The target was the transcription regulator PadR N-terminal domain-containing protein from Archaea.

Target sequence: MKKGSVQLCLLALVAKEQKYGFQIVKELRELSNGFFDLKEGTLYPALRRLEERGFVESRWVEPETGVPRKYYRITDRGRRALAEATEVWDRMTAGTRRVLEGAR

Starting nanobody (VHH), numbered sequentially along the chain: EVQLVESGGGLVQPGGSLRLSCAASGRISDFLAMAWYRQAPGKGRELVAGILSYGATEYADSVKGRFTISRDNAKNTLYLQMNSLRPEDTAVYYCAAGNYDGDPEILRFPRVYNYWGQGTLVTVSS

Predicted structure:
Amino acid sequence: MKKGSVQLCLLALVAKEQKYGFQIVKELRELSNGFFDLKEGTLYPALRRLEERGFVESRWVEPETGVPRKYYRITDRGRRALAEATEVWDRMTAGTRRVLEGAR
Amino acid sequence: EVQLVESGGGLVQPGGSLRLSCAASGRISDFLAMAWYRQAPGKGRELVAGILSYGATEYADSVKGRFTISRDNAKNTLYLQMNSLRPEDTAVYYCAAGNYDGDPEILRFPRVYNYWGQGTLVTVSS
Repeated sequence: MKKGSVQLCLLALVAKEQKYGFQIVKELRELSNGFFDLKEGTLYPALRRLEERGFVESRWVEPETGVPRKYYRITDRGRRALAEATEVWDRMTAGTRRVLEGAR
Repeated sequence: EVQLVESGGGLVQPGGSLRLSCAASGRISDFLAMAWYRQAPGKGRELVAGILSYGATEYADSVKGRFTISRDNAKNTLYLQMNSLRPEDTAVYYCAAGNYDGDPEILRFPRVYNYWGQGTLVTVSS
């Protein structure tokens, strides 16, 4: 359950603009009020899976000084997947809430 | 300041094994990235194997399945187990450490590493 919502959140974050890993972790934590507080060992495998599925693409940027940064950006396929997944998520959440409330 | 000292190099026949060790004067648990690089005569340094603090690894294609990188925080040592050695593996092997992490491919960028050892020679005779 939590794994699927993480991938949806990651895809949504890079859809607005390209980002590197630190930006993604910070924004995810802030927007979720701390609910998603990802470690590198969770973040980077998740981003790699999105890239393998063609939903994001990445590029390294090597500054003159400092460390290289890997930026992730959404693809056209990723935008379609984001739209579809968001719709499914909304329906699933509404349906689940109705069941939980009806079973009380 | 951190010093890295490699050991375990030597002469070995093709098909043999060696285990390289890298001892650090500071705690290796403080480094986000550690790696083994090698430099053959007349060539540039290239990544052999790297490991991030969260356990992700990266290997050169030429050594996959034959070499294994590991770190032992209790012994404060980085290791490279080299099996099925070939003459092409002949090089000076360097230990490197840095305070950056990210996607495992970051291990391929030498600029990530702030500290480098002096190297240990591995010779694989044909």

Every structure and every effect on binding described here was computed rather than measured.

## Variant 1: G102 and F109

The binder edits G102→I/F109→N, both in CDR3, were predicted to diminish binding greatly. G102 had only grazed target Y44, while the F109 ring had rested against target W60, E62 and P68. The variant could not be placed reliably on the target. Crowding by isoleucine or loss of the ring could have been responsible, and the starting design remained the parent sequence.

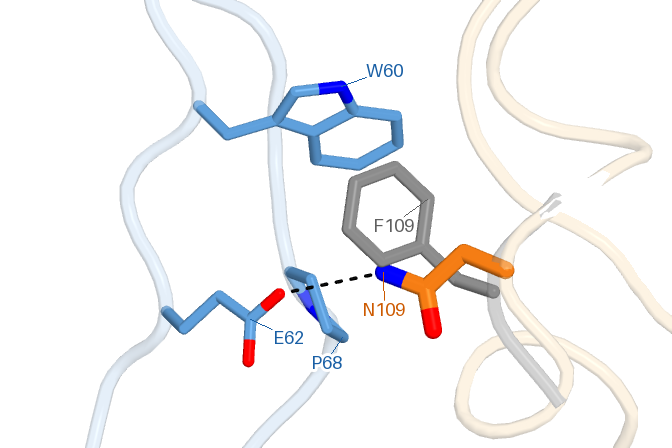
F109→N, with the old side chain in gray, the new one in orange and target W60, E62 and P68 in blue. Dashes in these pictures mark polar contacts in a single prediction; only those that persist from model to model count as bonds in the text.

## Variant 2: Y54 and R111

With Y54→V/R111→V, the nanobody ranked far lower than the parent sequence. Y54, in CDR2, had lain against target E40 and G41. R111, in CDR3, had formed a salt bridge with target E62 and hydrogen bonds to the target backbone at P63, E64 and G66. Valine is short and its side chain can make neither kind of bond, although no dependable complex emerged to show what was lost.

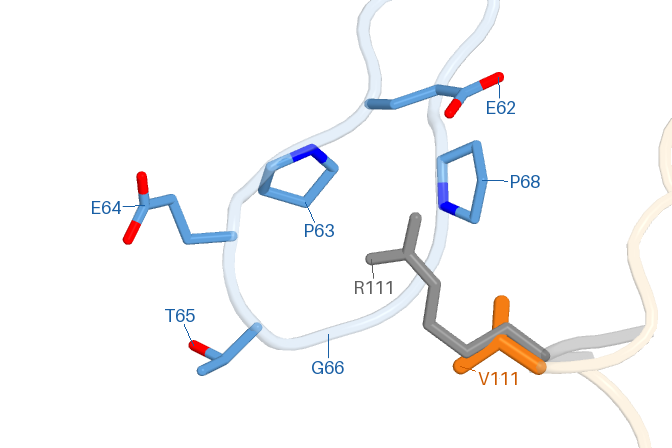
R111→V beside the target loop residues E62 to G66 and P68.

## Variant 3: D103

The CDR3 edit D103→N was expected to hurt binding. The aspartate had nestled against target Y44, W60 and K70, forming a salt bridge with the lysine. Asparagine has nearly the same shape but is neutral, so the result suggested that the charge mattered, though the new contacts were uncertain.

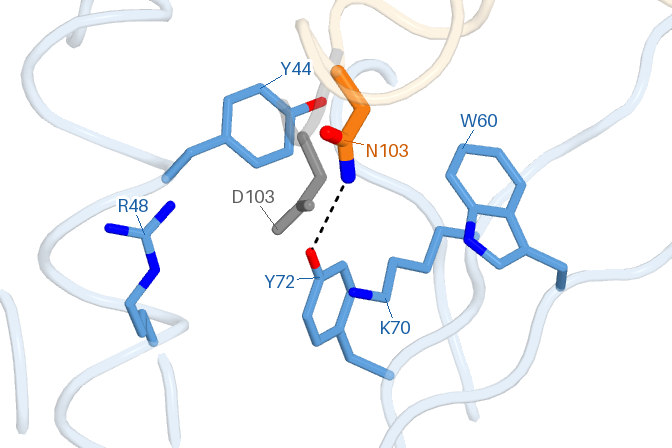
D103→N among target Y44, R48, W60, K70 and Y72.

## Variant 4: G102

G102→L, made alone, ranked lower than the parent sequence. Glycine had made only glancing contact with target Y44, and the leucine variant had no well-defined position on the target. Glycine takes little room and permits backbone angles that other residues resist, and either property may have suited this part of CDR3.

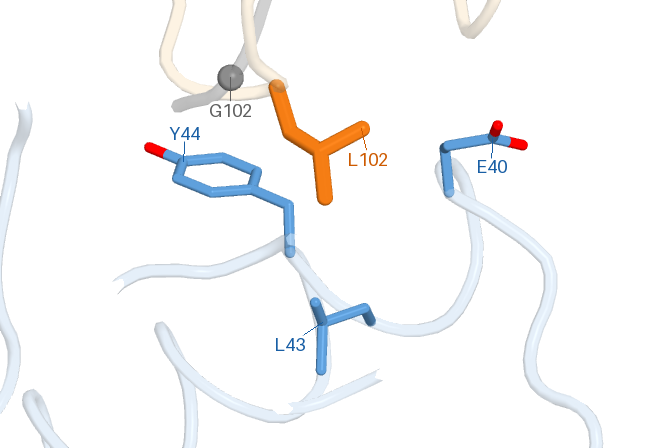
G102→L near target E40, L43 and Y44.

## Variant 5: Y100

Predicted binding was essentially unchanged by Y100→R in CDR3. Like tyrosine, arginine leaned against target V67, and it added a hydrogen bond to the backbone of target P68. However, it brought a positive charge close to target R69, and binder R111 lost its salt bridge with target E62. The gain and the costs may have cancelled, and the edit was not kept.

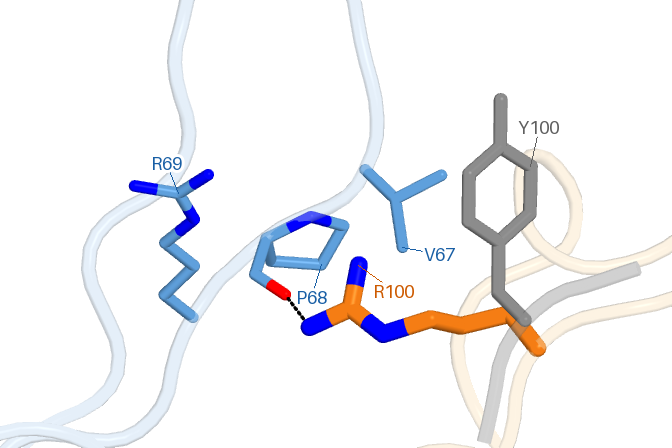
Y100→R alongside target V67, P68 and R69.

## Variant 6: Y54 and F109

The variant Y54→M/F109→Y was expected to be a much weaker binder. A flexible chain replaced the ring beside target E40 and G41, and a hydroxyl was added to the ring that had met target W60, E62 and P68. Polar groups can be costly to bury, but without a trustworthy arrangement or separate edits, the cause stayed open.

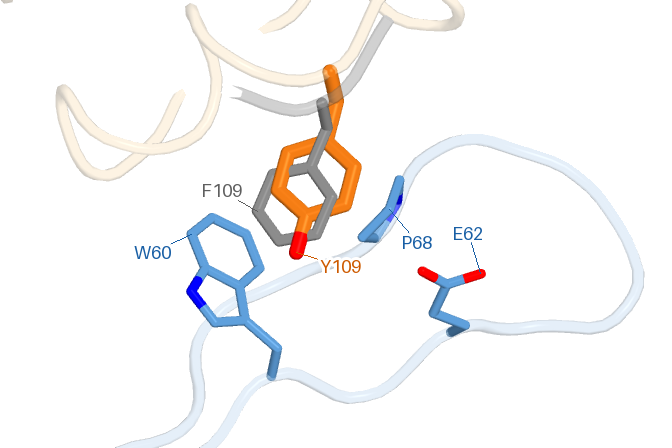
F109→Y with target W60, E62 and P68.

## Variant 7: Y54

On its own, Y54→G was predicted to diminish binding sharply. It removed the side chain that had covered target E40 and G41, and the nanobody no longer settled into a clear orientation. A glycine in a helix, such as target G41, leaves a shallow surface that a flat ring can cover. Losing that cover, or loosening CDR2, plausibly explained the drop.

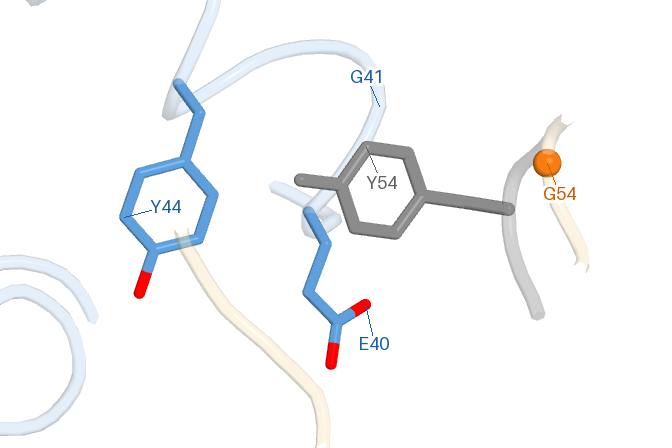
Y54→G opposite target E40, G41 and Y44.

## Variant 8: E105

E105→P, in CDR3, ranked far lower than the parent sequence. The glutamate had rested on target W60, hydrogen-bonded to it and formed a salt bridge with target K70. Proline restricts the backbone and lacks an amide hydrogen, so it may have distorted the loop, although the modelled complex was too uncertain to confirm this.

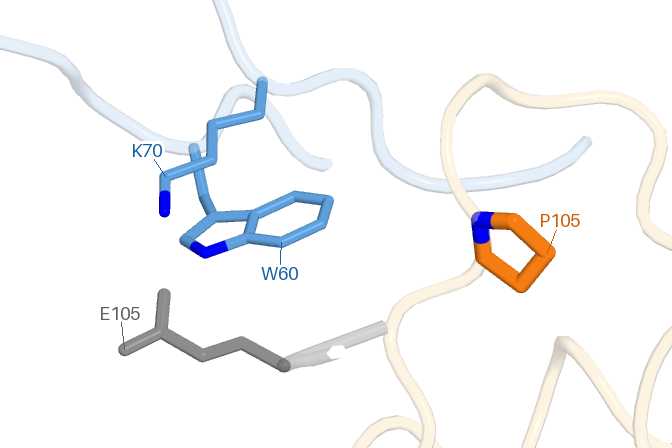
E105→P, laid onto the parent sequence's pose, with target W60 and K70.

## Variant 9: E105

The edit E105→L was expected to give a weaker binder. Leucine retained bulk but could not reproduce the polar bonds to target W60 and K70, and its own contacts could not be assigned. One reading was that it occupied space without offering anything in return.

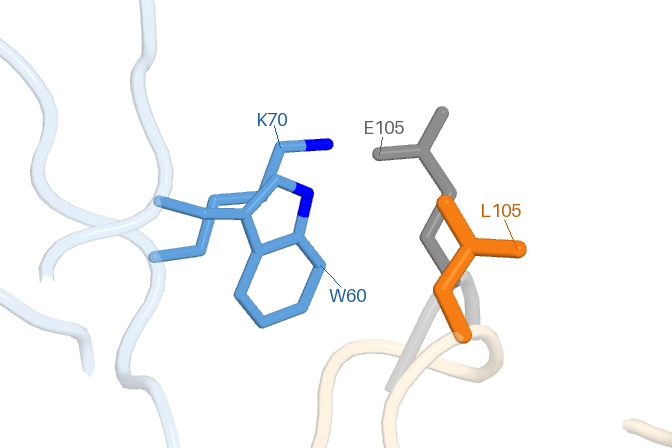
E105→L near target W60 and K70.

## Variant 10: E105

E105→G was predicted to boost binding, and this variant became the parent sequence. Glycine gave up the hydrogen bond to target W60 and the salt bridge with target K70, and merely brushed the tryptophan. Those losses did not explain the gain. In the new parent sequence, however, binder D103 had a hydrogen bond to target Y72, so removing a nearby side chain may have let the aspartate sit better.

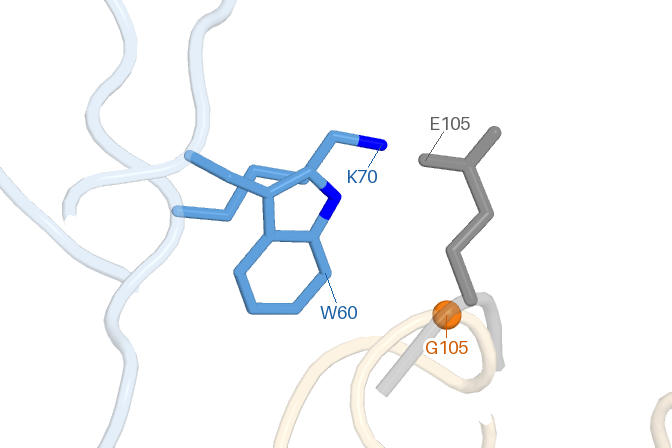
E105→G beside target W60 and K70.

## Variant 11: Y100 and G105

Y100→S/G105→S ranked lower than the new parent sequence. S100 still touched target V67, and S105 gained close contact and a hydrogen bond with target W60. Meanwhile, binder D103 lost its contact with that tryptophan and its hydrogen bond to target Y72. Contacts at position 105 may have come at the aspartate's expense, though the smaller side chain at 100 could also have contributed.

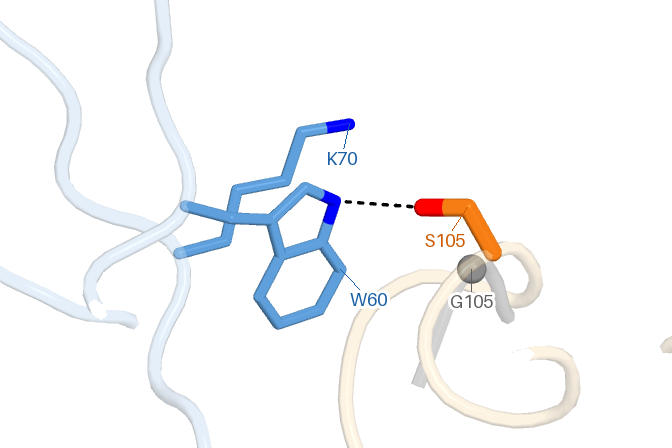
G105→S with target W60 and K70.

## Variant 12: Y54 and D103

Together, Y54→N/D103→L were expected to hurt binding severely. The first edit removed the ring from target E40 and G41. The second put a hydrocarbon where a carboxylate had bonded to target K70 and Y72. No credible binding geometry was found, and since single edits at each position had already ranked lower, both may have played a part.

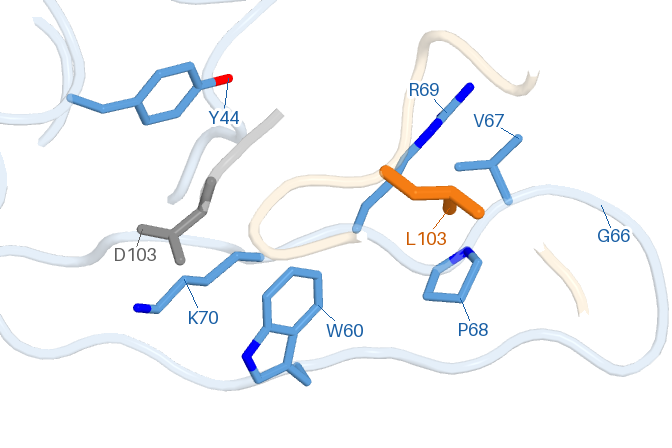
D103→L, laid onto the parent sequence's pose, with target Y44, W60 and G66 to K70.

## Variant 13: Y54 and Y100

Y54→F/Y100→F, which removed the hydroxyl from each tyrosine, was predicted to diminish binding. F54 kept contact with target E40 but not G41, and F100 no longer held steadily to target V67. Target Y44 gained a backbone hydrogen bond with binder D103 and contact with binder P104, apparently too little to compensate. At least one hydroxyl therefore seemed useful, perhaps in positioning its ring.

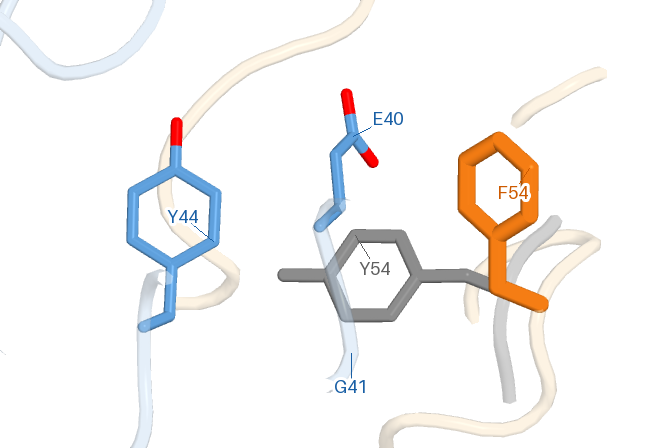
Y54→F near target E40, G41 and Y44.

## Variant 14: D101 and G105

The CDR3 pair D101→P/G105→E ranked far lower than the parent sequence. Proline removed a negative charge that had sat near target E40, but it also constrained the backbone. Glutamate reversed the earlier favorable edit beside target W60. The placement of this variant was unreliable, and the two effects could not be separated.

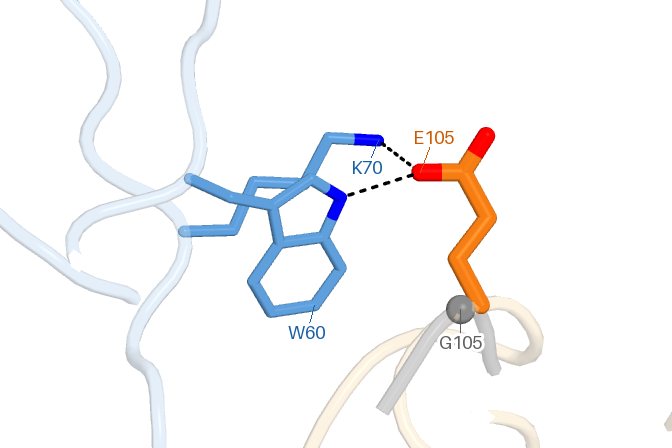
G105→E alongside target W60 and K70.

## Variant 15: D101 and N114

With D101→S/N114→Q, the nanobody was expected to be a much stronger binder, and both edits were carried into the parent sequence. D101 had faced target E40 with a like charge. Neutral S101 hydrogen-bonded to that glutamate instead, and the backbone of binder G102 did so too. Position 114, also in CDR3, had no stable target contact before or after. Exchanging repulsion for hydrogen bonds was the likelier explanation, although neither edit was tested alone.

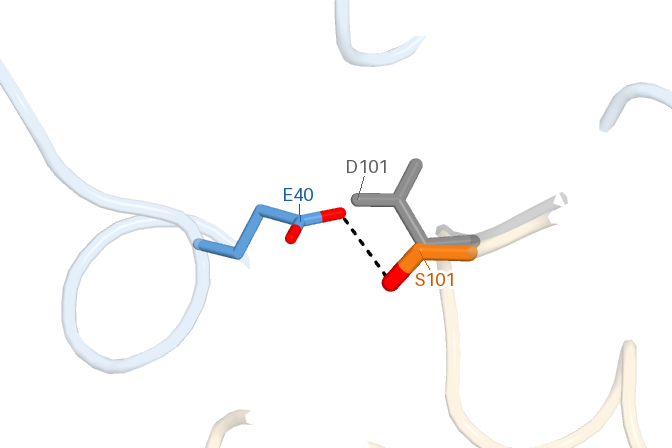
D101→S next to target E40.

## Variant 16: Y100 and D103

Y100→N/D103→Y was predicted to diminish binding greatly relative to the updated parent sequence. Asparagine replaced the ring beside target V67, while a large neutral ring replaced the aspartate bonded to target K70 and Y72. The new contacts could not be established, but lost charge and crowding at 103 were plausible contributors.

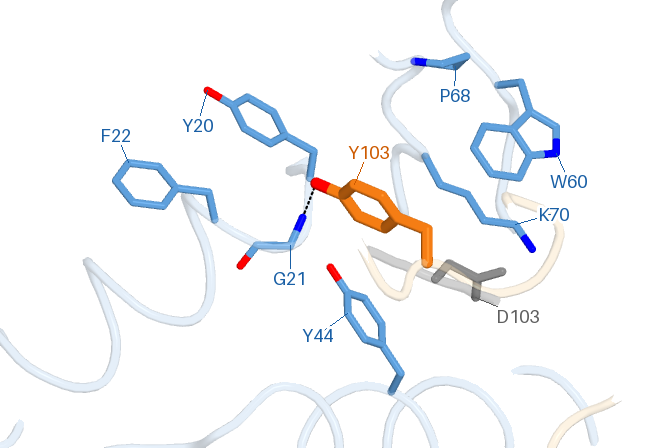
D103→Y among target residues including F22, Y44, W60 and K70.

## Variant 17: D103

The single edit D103→F ranked far lower. Phenylalanine lay against target Y44, R69 and K70, but it lacked the aspartate's salt bridge with K70 and hydrogen bond to target Y72. Target W60 also lost contact with both this position and binder I106. Even with aromatic neighbors, the site appeared to favor a small acidic group over a hydrophobic ring.

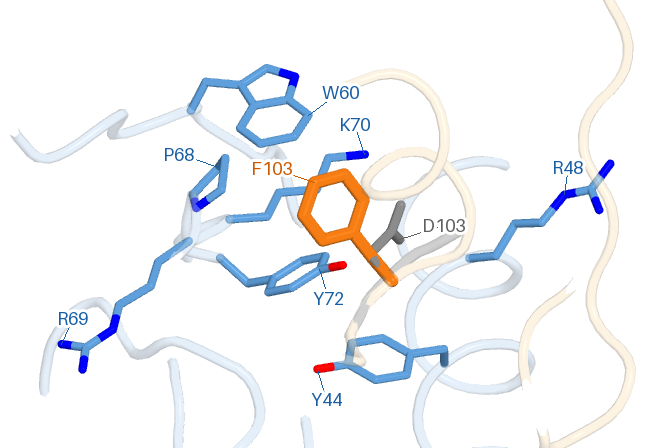
D103→F with target Y44, W60, R69, K70 and Y72.

## Variant 18: G102

G102→K was expected to hurt binding badly. In the parent sequence, the glycine backbone had hydrogen-bonded to target E40. Lysine could in principle pair with that glutamate, yet no convincing complex formed in the prediction. As with leucine, adding a side chain may have crowded the interface or disfavored the loop's shape.

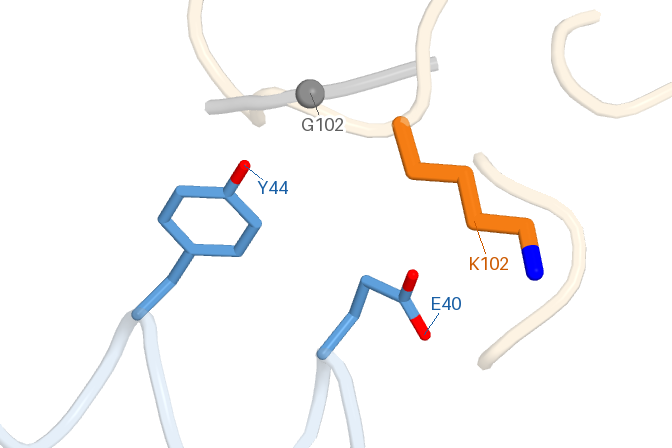
G102→K near target E40 and Y44.

## Variant 19: S101 and G105

The variant S101→G/G105→E was expected to be a weaker binder and was not kept. G101 lost the serine's hydrogen bond and scarcely reached target E40. E105 recovered its bonds to target W60 and K70, but binder D103 lost its hydrogen bond to target Y72, as it had in the variant carrying S105. This again suggested competition between binder positions 105 and 103, although either edit could have caused the decline.

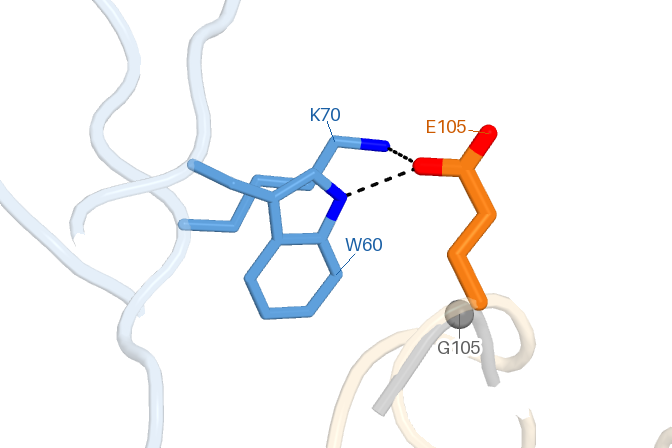
G105→E beside target W60 and K70.

## The final design

The best design overall was variant 15, which carried D101→S/E105→G/N114→Q. It ranked far higher than the starting nanobody, and its interface was predicted with moderate confidence.

Final sequence: EVQLVESGGGLVQPGGSLRLSCAASGRISDFLAMAWYRQAPGKGRELVAGILSYGATEYADSVKGRFTISRDNAKNTLYLQMNSLRPEDTAVYYCAAGNYSGDPGILRFPRVYQYWGQGTLVTVSS

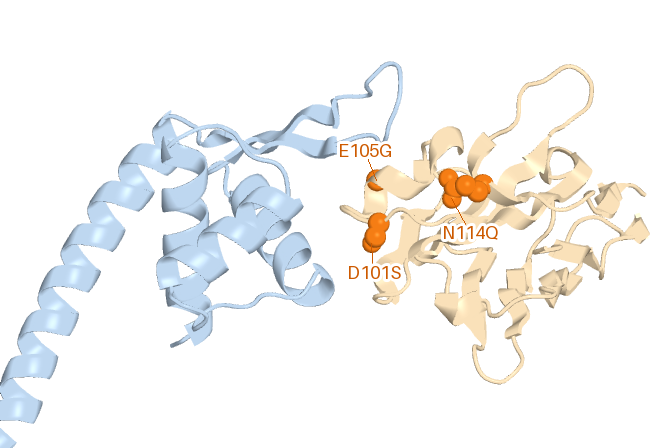
The whole final complex, with the target in pale blue, the binder in pale orange and the side chains that differ from the start as orange spheres.

## What the predictions favored

The modelled interface rested mainly on CDR3. At binder position 103, the predictions favored a small acidic side chain that could sit against target Y44 and W60 while bonding to target K70 and Y72. Near target E40, they favored a neutral hydrogen-bond donor, serine, at binder 101, followed by glycine at 102. Glycine was also preferred at 105, even though larger residues made more direct contact.

Aromatic binder residues completed the surface, with Y54 over target E40 and G41, Y100 on target V67, and F109 against target W60, E62 and P68. Position 100 also tolerated arginine. Binder I106 added hydrophobic contact with target W60, and binder R111 supplied a positive charge for target E62 and hydrogen bonds to the adjoining loop backbone. The evidence for F109 and R111 came only from paired edits, and I106 was never varied.

The predictions argued against removing the ring at binder position 54, putting a neutral or bulky residue at 103, adding a large side chain at 102, or placing proline or leucine at 105. They also appeared to disfavor a negative charge facing target E40, and added contacts at 105 that came at the cost of those made by binder D103.